# Mutating a nanobody against a Ruminococcus gnavus amidase domain-containing protein

The starting design is a 124-residue nanobody (VHH) modelled against an amidase domain-containing protein from Ruminococcus gnavus.

Target sequence: MQPKEAYALINAKEYARAHAIIPDFSYRVYLSDCTNFASHILREGGFDPNPDWHYNGDLYPTGNLIWIQASGFVQYWSLIRGYLGEVCTDATEVNAYADEGDFLVWKNSDTYEWYHTQFVQSKNMLAEISCTQHTPNYFNVNFNSRVDSTTFDTNKVYIVDMP

Starting nanobody: QVQLVESGGGLVQAGGSLTLSCVASGRTFTIIAMGWFRQAPGKEREFVAAIFRSGDLINYADSVKGRFTISRDDAKNTVYLQMNSLKPEETAVYYCAAIVSRRFRTTPGGYDYWGQGTQVTVSS

Folding the sequences together gives this model.
Amino acid sequence: MQPKEAYALINAKEYARAHAIIPDFSYRVYLSDCTNFASHILREGGFDPNPDWHYNGDLYPTGNLIWIQASGFVQYWSLIRGYLGEVCTDATEVNAYADEGDFLVWKNSDTYEWYHTQFVQSKNMLAEISCTQHTPNYFNVNFNSRVDSTTFDTNKVYIVDMP
Amino acid sequence: QVQLVESGGGLVQAGGSLTLSCVASGRTFTIIAMGWFRQAPGKEREFVAAIFRSGDLINYADSVKGRFTISRDDAKNTVYLQMNSLKPEETAVYYCAAIVSRRFRTTPGGYDYWGQGTQVTVSS
Repeated sequence: MQPKEAYALINAKEYARAHAIIPDFSYRVYLSDCTNFASHILREGGFDPNPDWHYNGDLYPTGNLIWIQASGFVQYWSLIRGYLGEVCTDATEVNAYADEGDFLVWKNSDTYEWYHTQFVQSKNMLAEISCTQHTPNYFNVNFNSRVDSTTFDTNKVYIVDMP
Repeated sequence: QVQLVESGGGLVQAGGSLTLSCVASGRTFTIIAMGWFRQAPGKEREFVAAIFRSGDLINYADSVKGRFTISRDDAKNTVYLQMNSLKPEETAVYYCAAIVSRRFRTTPGGYDYWGQGTQVTVSS
């Protein structure tokens, strides 16, 4: 049995805050960086790299496909590690089911492509979440401000349900 | 509460095939994914395969890709693991496990419900 990691949410949130706008250049920054950023947040949140989920250590370490791609990230964290949350088909469900420290992974409903990963930075007293992400880079932006009435016509959001 | 019962284990020759079944009962509407893990003597339990309730998220351990297939029958609340081209090193107790939606959990996330396991023995 692998040792149980404790999720250091305070560390995860601080890393996300510190590097949302200006990336952490001690690591490689990809043109599509959303999942790489999420993986670094989890590493700072106390999840140790391993043979299945890692980055190569040097001056510019690179992550493996599970580290840097949305499809790998969701399959590893949801099915292998068991942090699968609800699948959401509208913004109301996302706000209801996600909590701070979770991740949102976006899937196109028409092409079945996994294409984007976000960190849930906070949740306000109206139960509205705010997200921090790369590509584009932003910190703690209210989720409802980034979606509209057509967004879920072609998208689903999978919650990675962190402890 | 959810209960999981595995069946289909047994003795098989190397290169042979075996199908495991896992029947869920109780509050099965709360389950969002089911998976298989295995534990050989003296080793840690390892992930084998898992399937999301909708069927659009499936994953396999690298060591079993192409040889094992996970599938489900919703009418029977059953998940299957078809194991082909079995190797002696795949001798283990195979466990069924389930992820329950956060809305119905009393514990932190992850695989919270486990069966008692079924022995698979692959002889040379």

The nanobody sits over the target's 75–87 stretch, which runs from a helix through a loop into a strand. Its F47, A50, L57, N59 and Y111 surround target L79, while I32, F52 and I99 meet target L84. CDR3 arginines R102, R103 and R105 pair with the target's acidic E86, D99, D102 and D161.

Numbering is sequential along each chain, without an antibody scheme. All structures and binding effects here are computed, not measured in a laboratory. Each nanobody mutant is compared with the parent sequence, the best design so far, and its mutations are kept only if it ranks better.

## T107L

T107L leaves predicted affinity about the same. Neither side chain at this CDR3 position holds a steady target contact, so the added hydrophobic surface apparently goes unused.

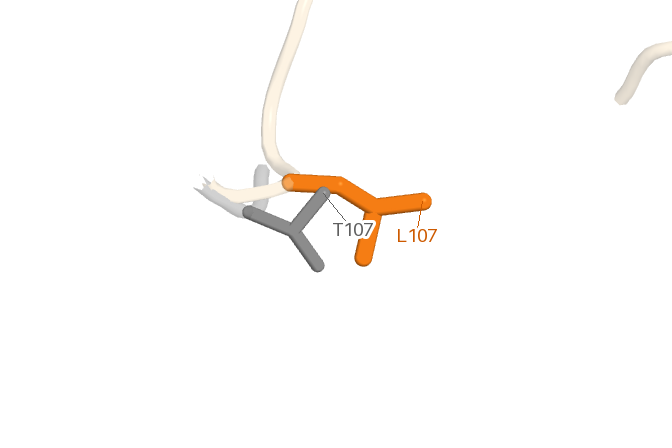
T107L, with the old side chain gray and the new one orange; target residues, blue elsewhere, are too distant to be drawn. The close-ups each come from a single predicted structure, whose polar contacts are dashed; only those that persist from model to model count as bonds in the text.

## A50M

A50M is predicted to impair binding severely. The CDR2 alanine rests against target L79, whereas the mutant cannot be placed reliably. Methionine probably needs more room than this spot offers.

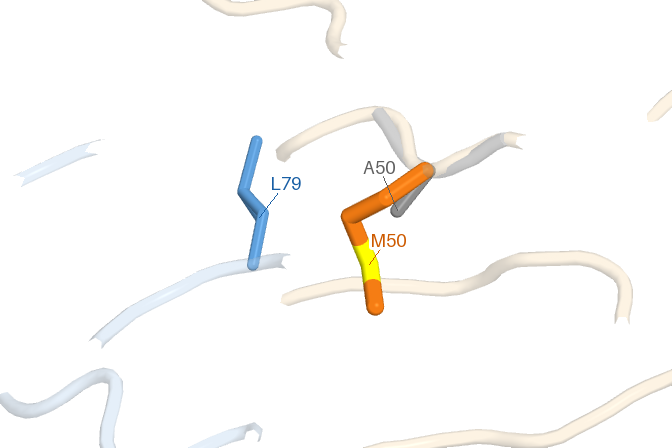
A50M beside target L79, overlaid on the parent's pose.

## G110P

G110P ranks worse. The CDR3 glycine forms a main-chain hydrogen bond with target G82. Proline, which has no amide hydrogen and restricts the backbone, loses that bond. Its contacts with target R81, G82 and Y83, and a new hydrogen bond between binder P108 and target K4, apparently do not compensate.

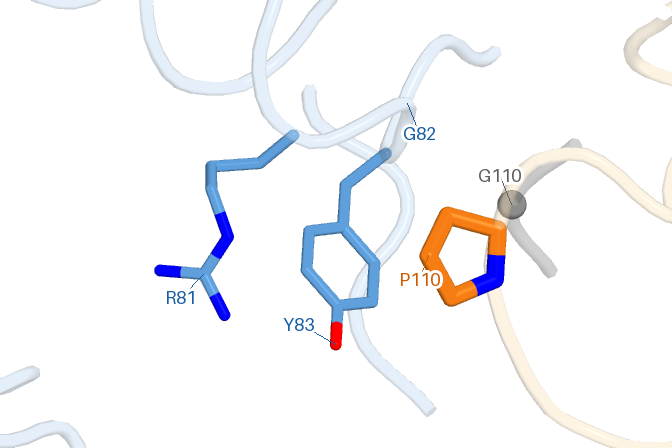
G110P with target R81, G82 and Y83.

## I32L

With I32L, predicted affinity is higher, and this mutant becomes the parent sequence. Both CDR1 side chains touch target L84 and G85, and binder R103 loses its salt bridge to target E86. The contacts do not explain the gain, though leucine's branching may fit better.

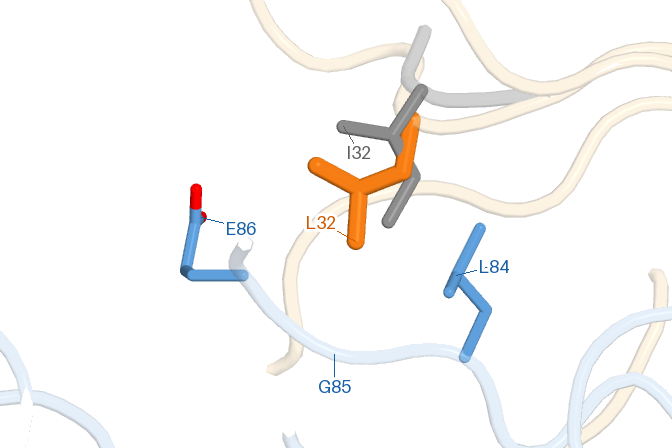
I32L with target L84, G85 and E86.

## I99L and P108G

The I99L/P108G mutant ranks far worse. In CDR3, residue 99 still meets target G82 and L84, and residue 108 still grazes target P163. Binder F37 and G109 lose contacts with target M1 and K4, respectively. Altered packing or a looser loop could be responsible.

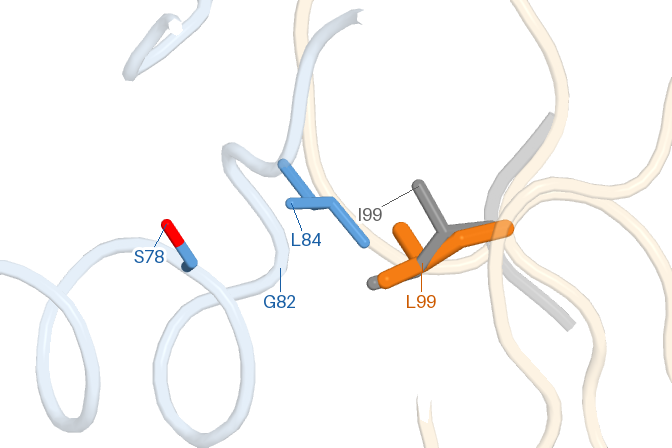
I99L with target S78, G82 and L84.

## N59R and S101D

Together, N59R and S101D are predicted to impair binding. In CDR2, R59 keeps asparagine's contacts with target Q75, L79 and I80 and adds a hydrogen bond to Q75. In CDR3, D101 replaces serine's hydrogen bond to target E86 with a nearby like charge. Repulsion is plausible but not isolated, and binder F37 and R45 also let go of target M1.

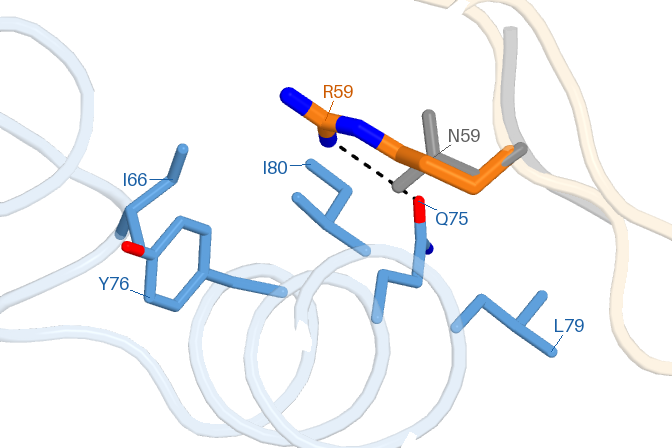
N59R with target Q75, L79 and I80 among its neighbours.

## L57F and Y111F

Predicted affinity is much lower with L57F and Y111F, and no dependable pose emerges. In the parent, L57 of CDR2 lies against target V74, L79 and W114, where a ring may be too bulky. Y111 of CDR3 touches target L79 and G82 and hydrogen-bonds to the L79 backbone, probably through the hydroxyl that phenylalanine lacks. Either mutation could be the cause.

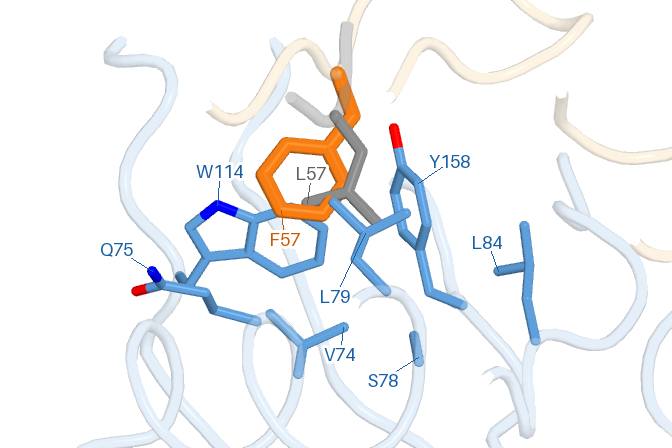
L57F with nearby target residues including V74, L79 and W114.

## R105Y and Y111N

R105Y with Y111N ranks far worse, and its placement is uncertain. The parent's R105 hydrogen-bonds to the target's L84 backbone and forms a salt bridge with target D161. Tyrosine cannot supply that charge, while asparagine at 111 lacks the original ring's reach. Their effects cannot be separated.

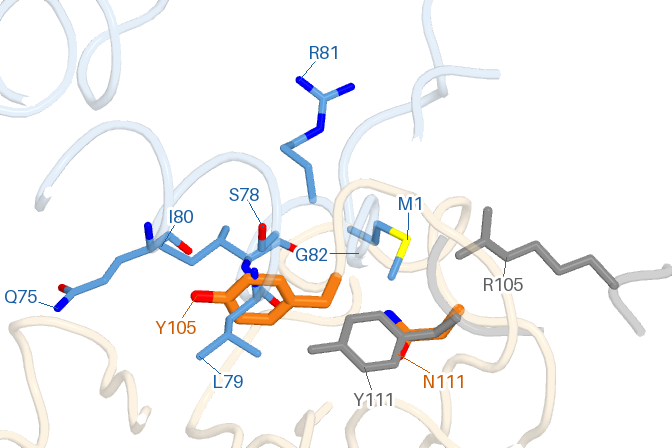
R105Y and Y111N overlaid on the parent's pose, with target M1 and L79–G82 among the residues drawn.

## I58Y and S101A

I58Y and S101A are predicted to improve binding, and both enter the parent sequence. Residue 58 in CDR2 only skims target Q75 and L79, before and after. Alanine gives up serine's hydrogen bond to target E86, but binder R103 regains its salt bridge there, while F37 loses target M1. Alanine may leave E86 freer for arginine, though neither mutation is tested alone.

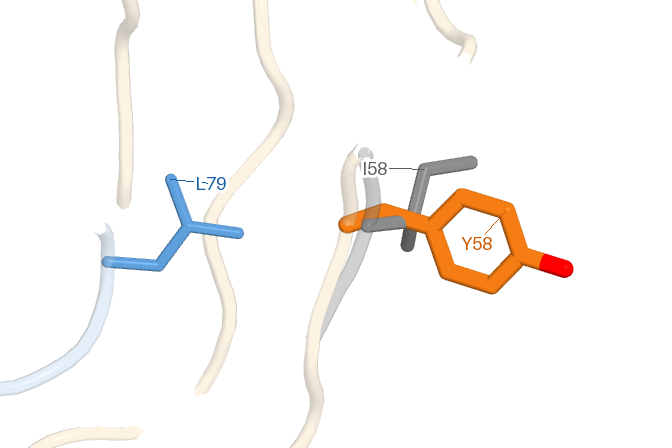
I58Y near target L79.

## A33E and Y58F

The A33E/Y58F mutant has much lower predicted affinity and no settled pose. A33 in CDR1 lightly touches target L79 and L84, a hydrophobic setting ill suited to a larger, charged glutamate. Y58F removes a hydroxyl from a residue with little target contact, so A33E is the likelier, though unproven, cause.

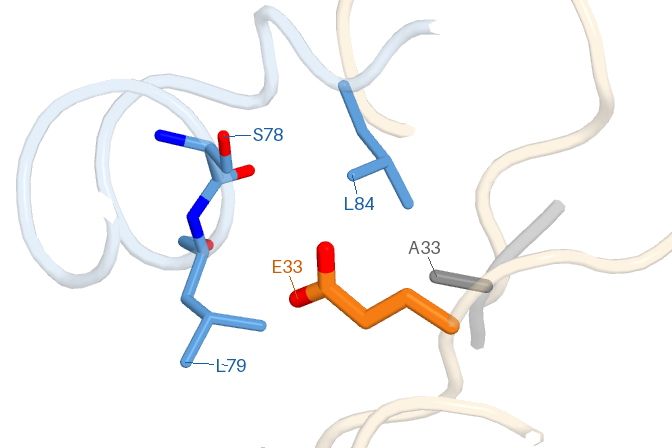
A33E with target S78, L79 and L84.

## A50M and R102Y

Combining A50M with R102Y ranks far worse and yields no reliable complex. The parent's R102 forms salt bridges with target D99, D102 and D161 and a hydrogen bond to the target's M162 backbone. Neutral tyrosine seems a poor match for this acidic cluster, but A50M, beside target L79, was already very damaging alone.

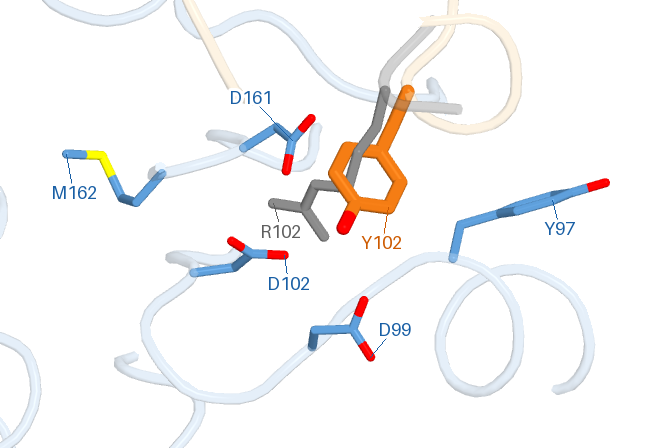
R102Y with target Y97, D99, D102, D161 and M162.

## G110T

G110T is predicted to impair binding sharply. Like proline, threonine touches target R81, G82 and Y83 but loses the main-chain bond to G82. Binder L57 and N59 gain contacts, yet R105 loses its bond to target L84, and binder D62 approaches the like-charged target D52. A side chain at 110 seems to disturb the close backbone fit.

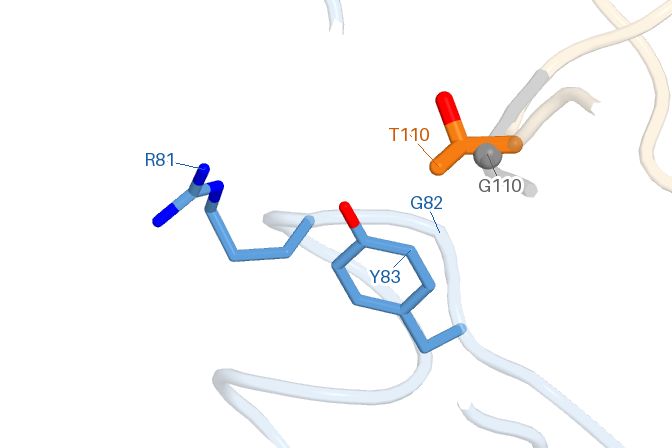
G110T with target R81, G82 and Y83.

## R103E and Y111W

With R103E and Y111W, predicted affinity is much lower. Tryptophan preserves tyrosine's contacts, including the hydrogen bond to the target's L79 backbone. Reversing the charge at 103 removes the salt bridge to target E86, and binder R102 loses packing against target D161. This points toward R103E without clearing Y111W.

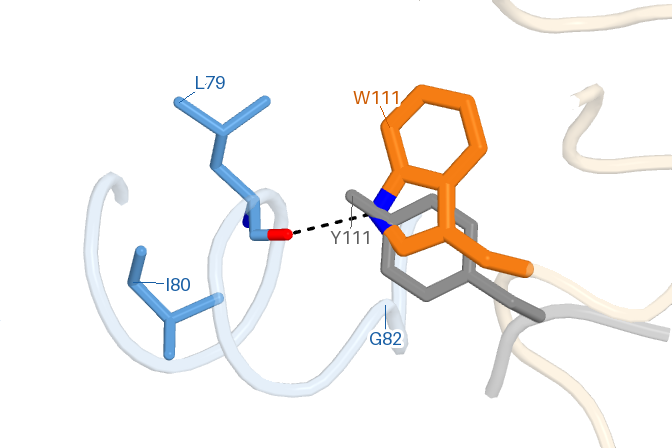
Y111W with target L79, I80 and G82.

## Y111P

Y111P ranks far worse, leaving the nanobody's position unresolved. Proline cannot reproduce tyrosine's hydrogen bond or broad contact at target L79 and G82, and it may also distort CDR3.

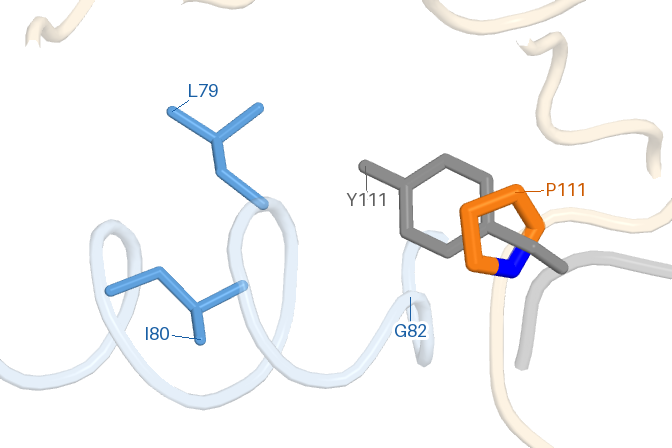
Y111P with target L79, I80 and G82.

## P108I and G110S

P108I and G110S together are predicted to impair binding greatly. Isoleucine touches target P163 as proline does. Serine contacts target G82 and Y83 and hydrogen-bonds to the R81 backbone, but the main-chain bond to G82 disappears again. This fits the other glycine replacements, although P108I may contribute.

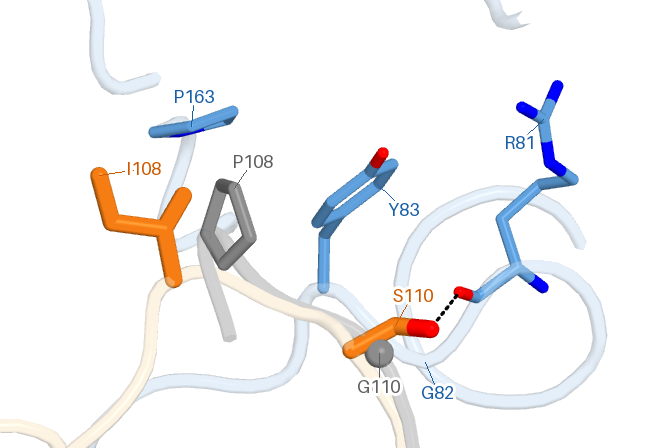
G110S and P108I with target R81, G82, Y83 and P163.

## R103N

R103N has much lower predicted affinity. Short, neutral asparagine keeps no steady target contact in place of the E86 salt bridge, and binder R102 loses its bond to the target's M162 backbone. Since I32L ranked better despite losing the same bridge, arginine may also contribute through overall charge or loop support.

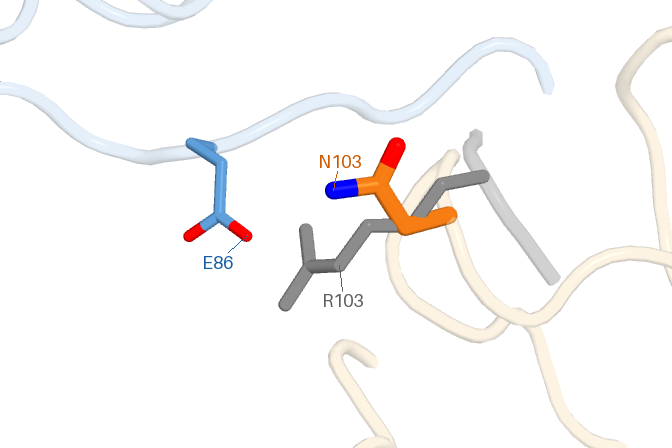
R103N near target E86.

## F52D and P108N

The F52D/P108N mutant ranks better and becomes the parent sequence. In CDR2, phenylalanine's packing against target L84 and V87 gives way to aspartate's glancing contact with those residues and Y158. N108 retains contact with target P163, while binder D56 loses hydrogen bonds to target K107 and Y158. These contacts do not explain the gain, and neither mutation can be credited alone.

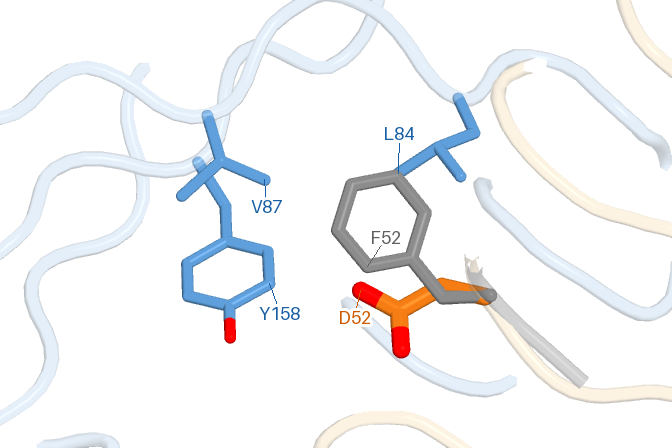
F52D with target L84, V87 and Y158.

## The resulting design

The best design carries I32L, F52D, I58Y, S101A and P108N. It ranks far better than the start, and its interface is predicted with confidence.

Final nanobody: QVQLVESGGGLVQAGGSLTLSCVASGRTFTILAMGWFRQAPGKEREFVAAIDRSGDLYNYADSVKGRFTISRDDAKNTVYLQMNSLKPEETAVYYCAAIVARRFRTTNGGYDYWGQGTQVTVSS

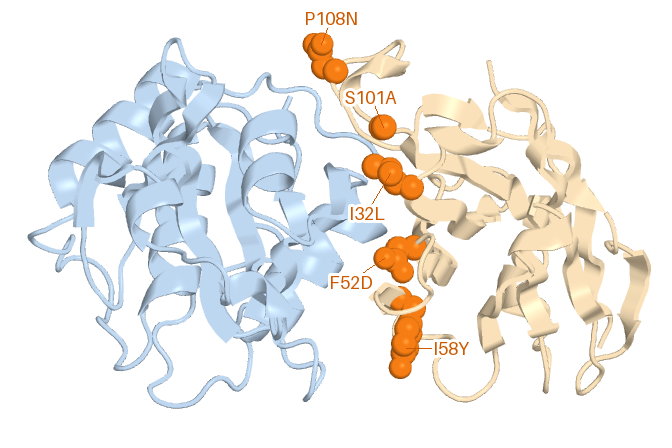
The final complex, with the target pale blue, the nanobody pale orange and the changed side chains as orange spheres.

## What the target wants from a binder

The predictions favor closely fitted nonpolar side chains around target L79 and L84: leucine at binder position 32 and small alanine at 50, alongside the retained F47, L57 and I99. They favor glycine at 110 for the backbone bond to target G82, and tyrosine at 111 to cover L79 and bond to its backbone.

The target's acidic surface appears to suit arginines, with binder R103 at E86, R102 at the D99, D102 and D161 cluster, and R105 at D161. Only R103 is tested alone. Binder D52, Y58, A101 and N108 are supported only in their tested pairs.

The clearest things to avoid are methionine at 50, a side chain at 110, proline at 111 and loss of the positive charge at 103. Paired mutants also caution against acidic residues at 33 and 101.